The target is DNA distortion polypeptide 3 from Gammaproteobacteria, possibly a single domain of it.

Target sequence: MKYLVKEFINEKYSKAVNILKDNLKEHYHVFYGVRLSEILFPTSEYGTDAFFKEFELINSVILPLVIFDFIDRKPIMVIGFEEVPGIDSLIDSGMEVVFLDGLSDLLLVEKLMPLFD

Starting binder sequence: SREEELKELLQELLEEYLDDPEVQELIKLVRGYARLLFEYRKAAASGNNKDVEEIKEEIREFPEEIIEYMKEILEELQ

Backbone model:
């Protein structure tokens, strides 16, 4: 046997996904573990040193929770219970980033209210 | 404060008892409360004093009722 299945998501994030899934409007969907380079792309000219430095930064980051708008087919928000990696790149791109202390904040924070059904 | 107590009790219920049917019903109540708070802030920001006072009356007793309900659920489940 060459490979073992590992525990991908901890209990807190798994409960957060379930809470969000049950309460988000129909066209919003939550994903966990999306690599930042899947949702951002450098604006520097391809093939330049600047391009490769920018790409290496975003390609090294795996995000916690990402909410996608399936009408526009774009990410709209990143949510984490700890410091979100790549936060400078996310803010620069105009992405909303939300830091929460715990599961109760999912139901109580103002930034999420417009996304709930 | 009432808000801090509500948050602490809710946190425990979501962490320990998320799958319980009463906790699922509690989530609906908390969302209603959170929506009232959101509408309050929105009305206050727009300077609509009449709406602010109406919303204030609706939410006056809400935290105490929710907190009491949460405590009853916790006592039953623990």
């Amino acid at each position: 046997m060459k490979y073992l299945v590992k525990e991908f998501i901890n209990e807190k994030y798994s409960k957060a996904v379930n809470i969000l899934k049950d309460n988000l409007k129909e066209h919003y969907h939550v994903f966990y573990g999306v690599r930042l380079s899947e949702i951002l792309f450098p604006t520097s000219e391809y093939g330049t040193d600047a391009f490769f430095k920018e790409f290496e930064l975003i390609n090294s980051v795996i995000l916690p929770l990402v909410i996608f708008d399936f009408i526009d087919r774009k990410p709209i928000m990143v949510i984490g219970f700890e410091e979100v990696p790549g936060i400078d790149s996310l803010i620069d791109s105009g992405m909303e980033v939300v830091f929460l202390d715990g599961l109760s904040d999912l139901l109580l924070v103002e930034k999420l209210m417009p996304l709930f059904d | 404060s009432r808000e801090e107590e509500l948050k602490e009790l809710l946190q425990e219920l979501l962490e320990e008892y998320l799958d319980d049917p009463e906790v699922q019903e509690l989530i609906k109540l908390v969302r209603g409360y959170a929506r009232l708070l959101f509408e309050y802030r929105k009305a206050a920001a727009s300077g609509n004093n009449k709406d602010v006072e109406e919303i204030k009356e609706e939410i006056r007793e809400f935290p105490e009722e929710i907190i009491e309900y949460m405590k009853e659920i916790l006592e039953e489940l623990q």

Every structure and binding outcome here comes from computation, not experiment.

## Variant 1

Problem: With binder edits Val30 to Ala and Arg41 to Gly, how does this variant stack up against the reference, the best design so far (initially the starting binder)?

Solution: Far behind in predicted binding. Val30, in helix 2, packs against target Leu107, which the shorter Ala only grazes. Gly41 gives up a faint contact with target Glu110 and may also loosen the helix.

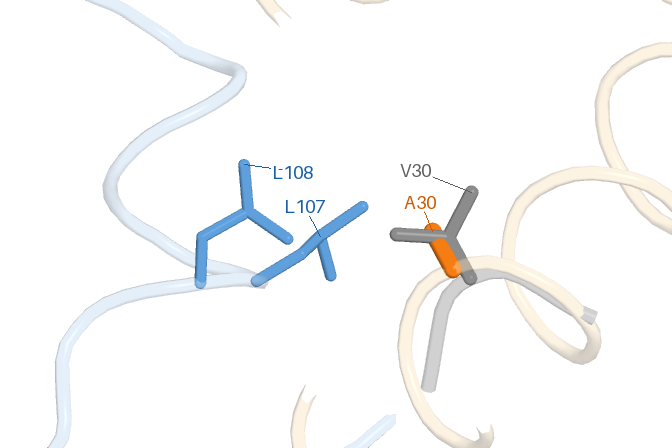
Val30 to Ala near target Leu107 and Leu108, with the old side chain gray, the new one orange and target residues blue. Here and below, any dashes link polar atoms that lie close in one sampled model; the text goes by what most predictions agree on, which may be fewer bonds.

## Variant 2

Problem: Are Gln11 to His and Leu18 to Pro likely to reinforce the interaction?

Solution: No, they are predicted to undermine it badly. Gln11, in helix 1, hydrogen-bonds to target Ser104 and the backbone of Leu103 and Ser104; His makes none of these bonds. In the binder's loop, Pro18 keeps target Lys15 but loses Ile19.

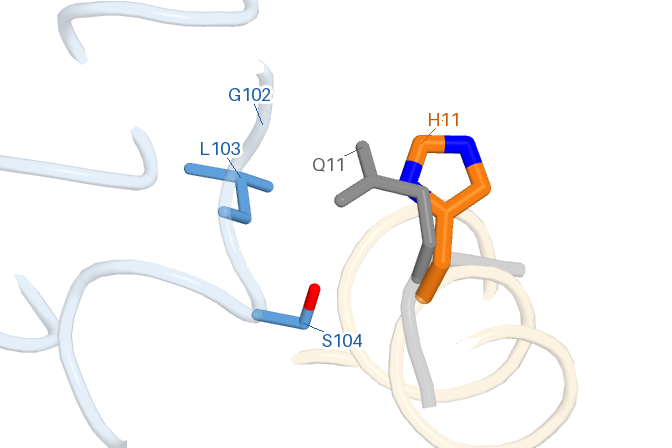
Gln11 to His near target Gly102, Leu103 and Ser104.

## Variant 3

Problem: Is binding preserved, improved or reduced by Glu15 to Asn and Leu18 to His?

Solution: Reduced, the prediction says. Asn15, in helix 1, adds a hydrogen bond to target Lys15, and His18 adds one to target Asp22. But His18 leaves Lys15, and binder Arg35 loses its bond to the target's Asp117 backbone. New polar contacts apparently need not repay what they displace.

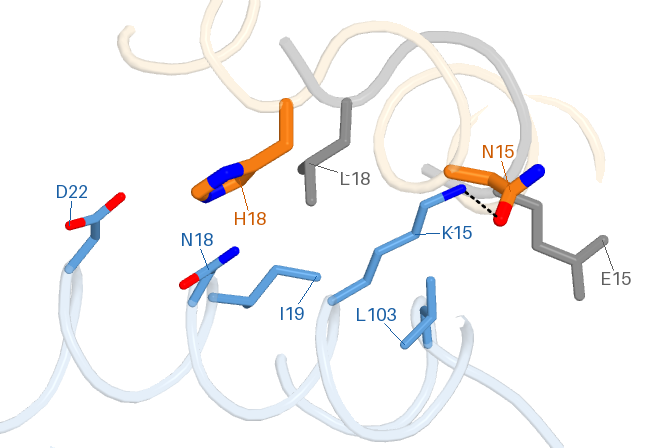
Leu18 to His and Glu15 to Asn near target Lys15, Asn18, Ile19 and Asp22.

## Variant 4

Problem: Can a variant with Ile27 to Tyr and Ala34 to Val out-bind the reference?

Solution: No, it is predicted to fall far short. Along helix 2, Tyr27 keeps target Leu107 and hydrogen-bonds to Asp22, while Val34 adds target Leu108 to Met113. Between them, binder Val30 loses target Leu107, suggesting that the extra bulk disturbs the fit.

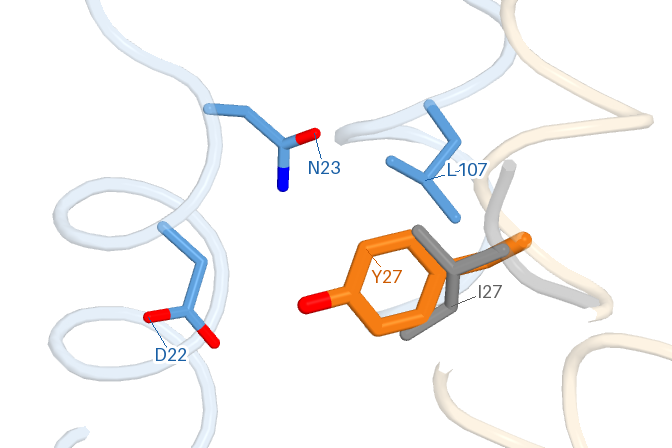
Ile27 to Tyr near target Asp22, Asn23 and Leu107.

## Variant 5

Problem: How would Arg31 to Ala and Phe38 to Met change the interaction?

Solution: Hardly at all in the prediction, so the reference stays. Ala31 gives up Arg's hydrogen bonds to target Asn23 and the Asp117 backbone. Met38, further along helix 2, keeps target Met113 and trades Glu110 for Pro114. Arg31's bonds seem dispensable, unless other changes compensate.

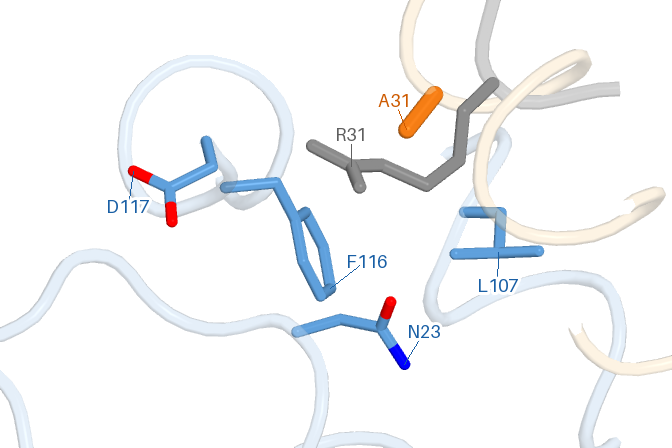
Arg31 to Ala near target Asn23, Leu107, Phe116 and Asp117.

## Variant 6

Problem: How does a variant with Leu14 to Arg and Gln24 to Asn compare with the reference?

Solution: It is predicted to lag far behind, with no reliable bound structure. Leu14, in helix 1, rests on target Ile19, Leu103 and Ser104, a largely nonpolar patch ill suited to a charge. Gln24 only brushes target Asp22, making Arg14 the likelier cause.

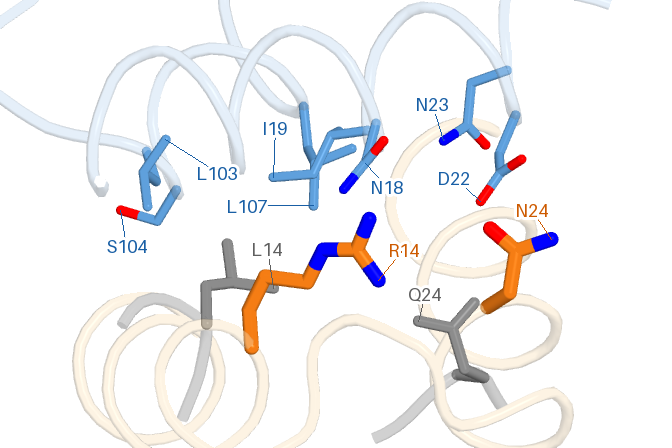
Leu14 to Arg and Gln24 to Asn near target Ile19, Asp22, Leu103 and Ser104.

## Variant 7

Problem: Are Gln11 to Phe and Leu14 to Glu likely to reinforce binding?

Solution: No, a severe loss is expected, and the binder's placement is uncertain. Phe cannot supply Gln11's side-chain hydrogen bonds, and Glu14 would bring charge against target Ile19 and Leu103. Either could be responsible.

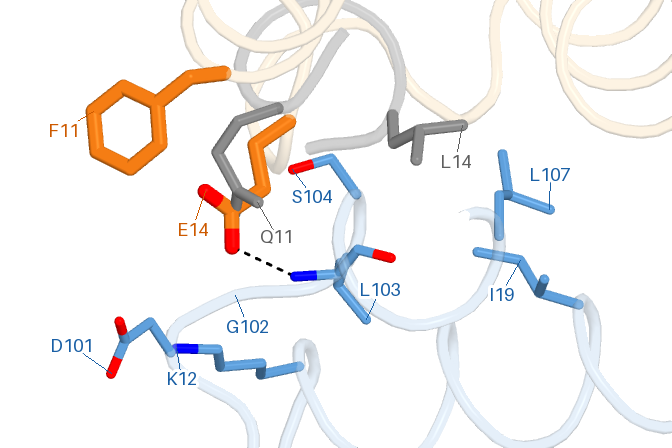
Leu14 to Glu and Gln11 to Phe near target Ile19, Gly102, Leu103 and Ser104.

## Variant 8

Problem: Do Leu18 to Asp and Arg41 to Phe preserve, improve or reduce binding?

Solution: They sharply reduce predicted binding. Asp18 forms a salt bridge with target Lys15 but loses Ile19, and Phe41 finds no lasting contact. The charge pair seems a poor substitute for nonpolar packing.

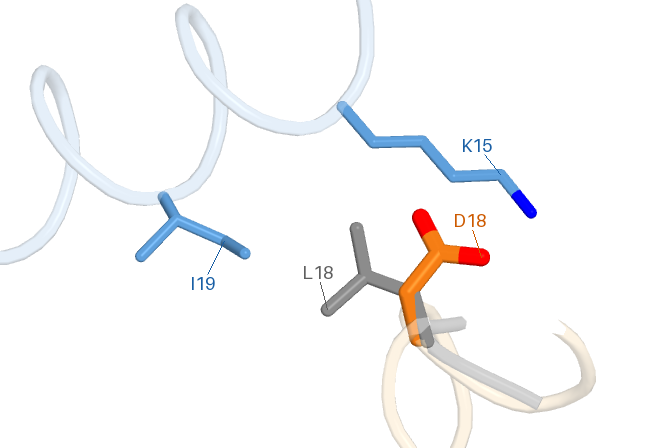
Leu18 to Asp near target Lys15 and Ile19.

## Variant 9

Problem: Can Gln11 to Asp and Glu15 to Leu together out-bind the reference?

Solution: Yes, by prediction, and this variant becomes the reference. Asp11 retains Gln's hydrogen bonds to target Leu103 and Ser104; a carboxylate suits the exposed backbone amides at a helix's start. Leu15 keeps the backbone bond to target Lys15 and adds packing on Glu11 and Leu103. Either edit may help, although binder Leu10 loses target Leu107 and Leu108.

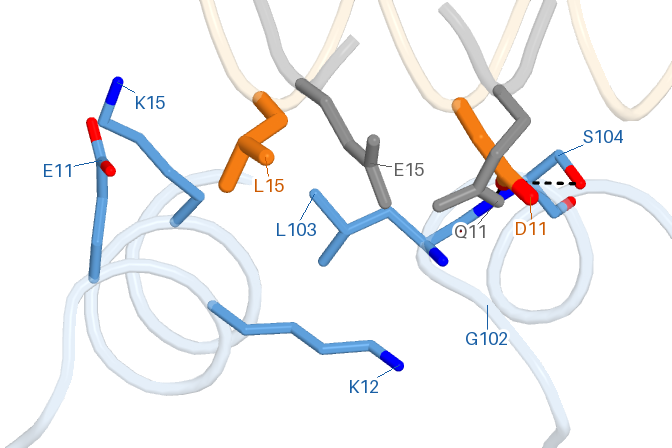
Gln11 to Asp and Glu15 to Leu near target Glu11, Lys15, Leu103 and Ser104.

## Variant 10

Problem: What would Lys7 to Gln and Ala34 to Asp do to the interaction?

Solution: They are predicted to weaken it. In helix 1, Gln7 replaces a salt bridge to target Asp105 with hydrogen bonds to Ser104 and Asp105. Asp34 loses target Met113 and sets a charge against Leu108, which is probably costly.

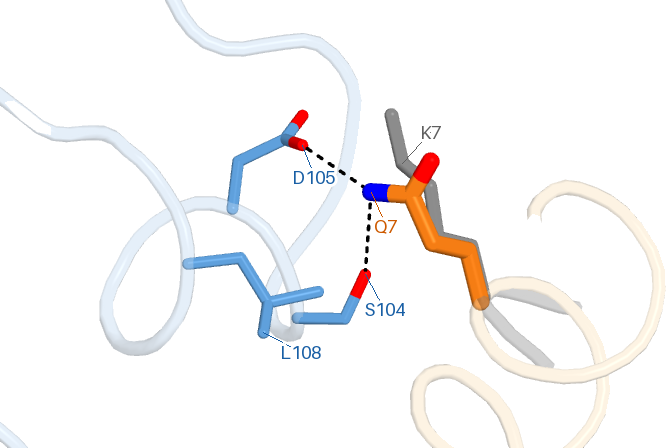
Lys7 to Gln near target Ser104, Asp105 and Leu108.

## Variant 11

Problem: Where does a variant with Asp11 to Val and Tyr33 to Met stand against the reference?

Solution: Far behind in modelled binding. Val11 touches target Ser104 but loses the hydrogen bonds there and at Leu103. Met33, like Tyr, merely skims target Leu108, so the lost bonds are the likelier explanation.

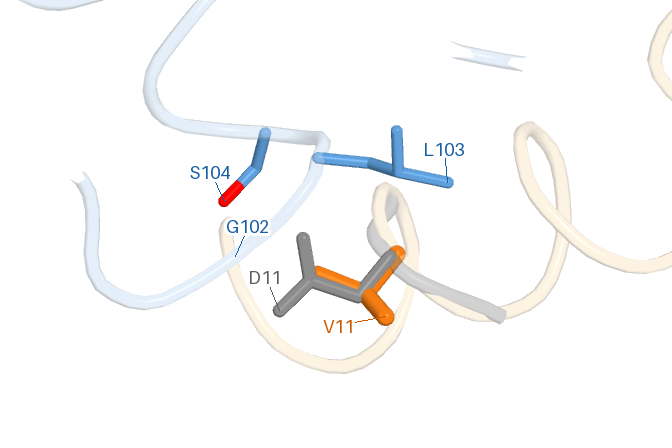
Asp11 to Val near target Gly102, Leu103 and Ser104.

## Variant 12

Problem: Is the interaction likely to be reinforced by Leu14 to Val and Arg31 to Thr?

Solution: No, it is predicted to suffer greatly, and no dependable binding arrangement emerges. Since Ala31 was tolerated, suspicion falls on Val14, perhaps too short to reach target Ile19 and Leu103.

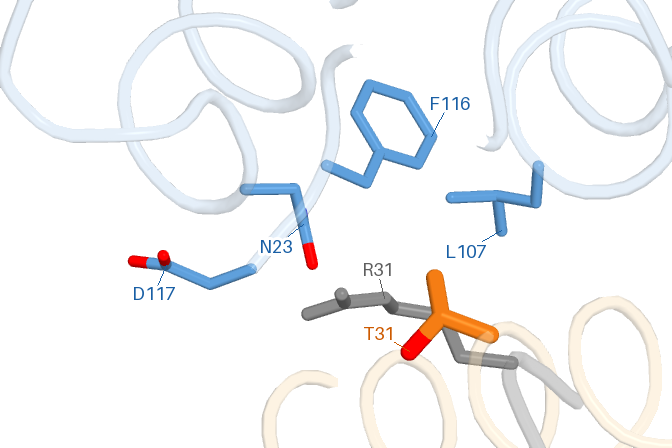
Arg31 to Thr near target Asn23, Leu107, Phe116 and Asp117.

## Variant 13

Problem: Is binding preserved, improved or reduced after Leu14 to Glu and Ile27 to Val?

Solution: Greatly reduced in the prediction, again without a trustworthy pose. Glu14 would put charge on the nonpolar patch, and Val27 offers less surface to target Leu107. Every replacement of Leu14 has ended this way, though none was tested alone.

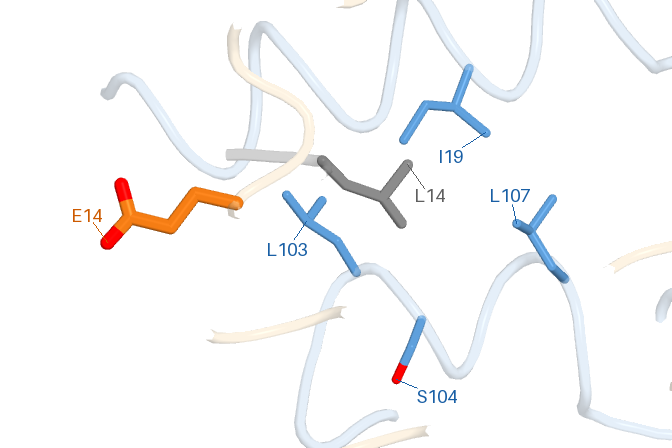
Leu14 to Glu, laid onto the earlier design's pose, near target Ile19, Leu103, Ser104 and Leu107.

## Variant 14

Problem: Can a variant with Asp51 to Arg and Val52 to Ala out-bind the reference?

Solution: Yes, it is predicted to, and it becomes the reference. Both positions lie in helix 3 and make no sustained target contact before or after, so the contacts do not explain the gain.

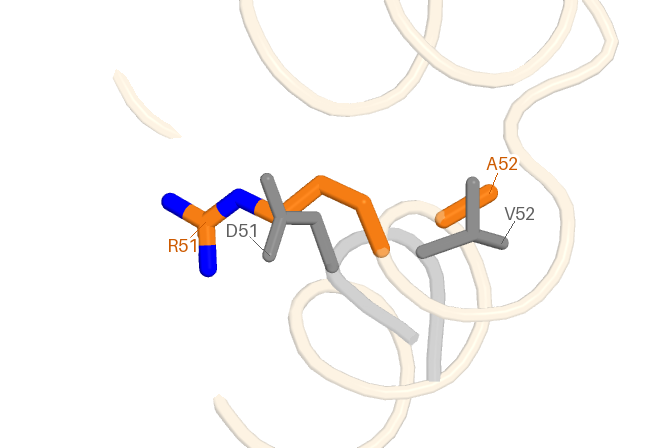
Asp51 to Arg and Val52 to Ala, with no target residue close enough to draw.

## Variant 15

Problem: How would Leu18 to Val and Ile27 to Thr affect the interaction?

Solution: They are expected to weaken it. Val18 keeps target Ile19 but loses Lys15. Thr27 still meets target Leu107 with a smaller, more polar side chain. Both plausibly thin the nonpolar packing.

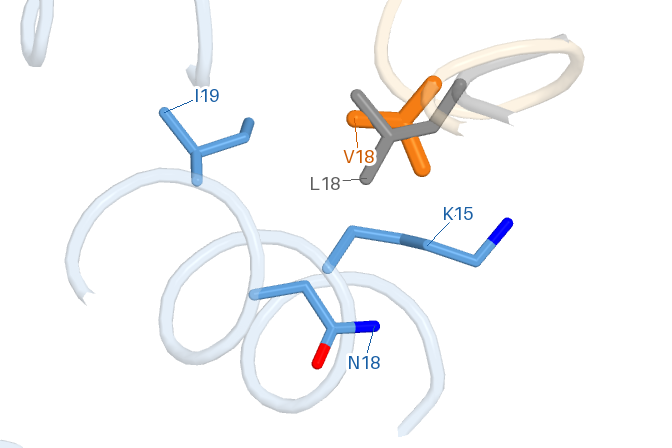
Leu18 to Val near target Lys15, Asn18 and Ile19.

## Variant 16

Problem: How does a variant with Phe38 to Val and Ala44 to Val measure up?

Solution: Roughly level in predicted binding, so the reference stays. Val38 still packs on target Glu110 and Met113, suggesting that no ring is needed. Binder position 44 remains off the interface.

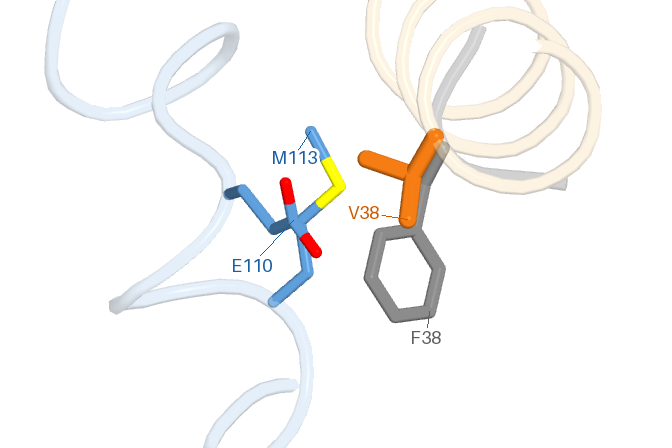
Phe38 to Val near target Glu110 and Met113.

## Variant 17

Problem: Are Ile27 to Leu and Ala34 to Leu likely to reinforce the interaction?

Solution: No, the prediction has them strongly undermining it. Leu34 adds target Leu107 to its partners, but Leu27 nearly loses that residue. Binder Asp11 also slips off target Gly102, and Leu15 off target Glu11, as though added bulk shifts the whole binder.

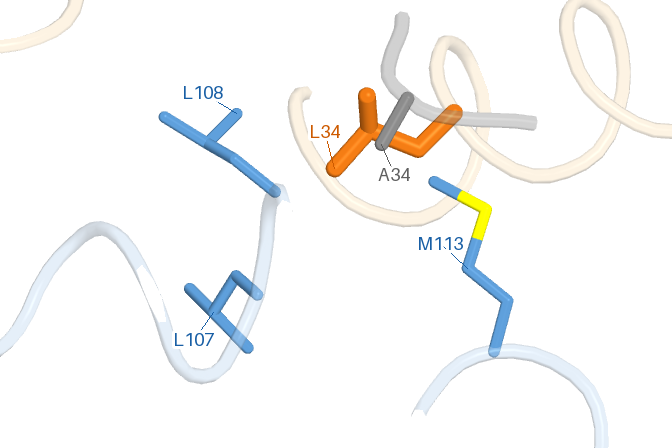
Ala34 to Leu near target Leu107, Leu108 and Met113.

## Variant 18

Problem: Do Arg35 to Ile and Phe38 to His preserve, improve or reduce binding?

Solution: Predicted binding is preserved, and the reference stays. Ile35 packs on target Met113, which Arg only grazed, and His38 keeps Phe's partners while hydrogen-bonding to target Glu110. This stretch of helix 2 appears tolerant.

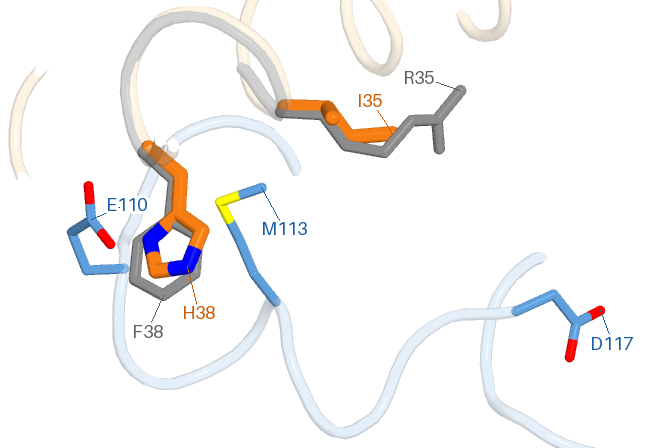
Phe38 to His and Arg35 to Ile near target Glu110, Met113 and Asp117.

## What the target wants

The best design is variant 14, carrying Gln11 to Asp, Glu15 to Leu, Asp51 to Arg and Val52 to Ala. It is predicted to bind far better than the starting binder, with a confidently modelled interface.

Final binder sequence: SREEELKELLDELLLEYLDDPEVQELIKLVRGYARLLFEYRKAAASGNNKRAEEIKEEIREFPEEIIEYMKEILEELQ

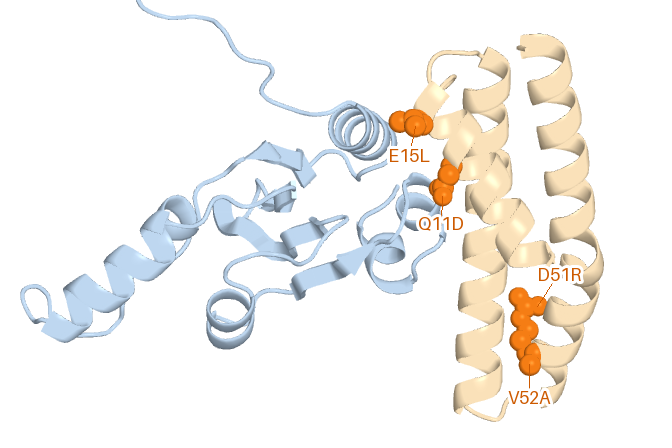
The final complex, with the target pale blue, the binder pale orange and side chains that differ from the start as orange spheres.

Because the edits came in pairs, preferences at single positions are inferences. The predictions favor binder Leu14 against target Ile19 and Leu103, with Leu15 and Leu18 extending the packing to target Glu11 and Lys15. Binder position 11 suits a hydrogen-bond acceptor, Asp or Gln, that fits the target's Leu103 and Ser104 backbone. Binder Lys7 supplies a positive partner for target Asp105.

On helix 2, they favor Ile27 and Val30 against target Leu107, and a small Ala34 against target Leu108 and Met113. Binder positions 31, 35 and 38 allow more freedom.

They disfavor charge or a shorter side chain at binder positions 14 and 18, rings or nonpolar side chains at 11, bulk or charge at 34, and trading snug nonpolar packing for extra polar contacts.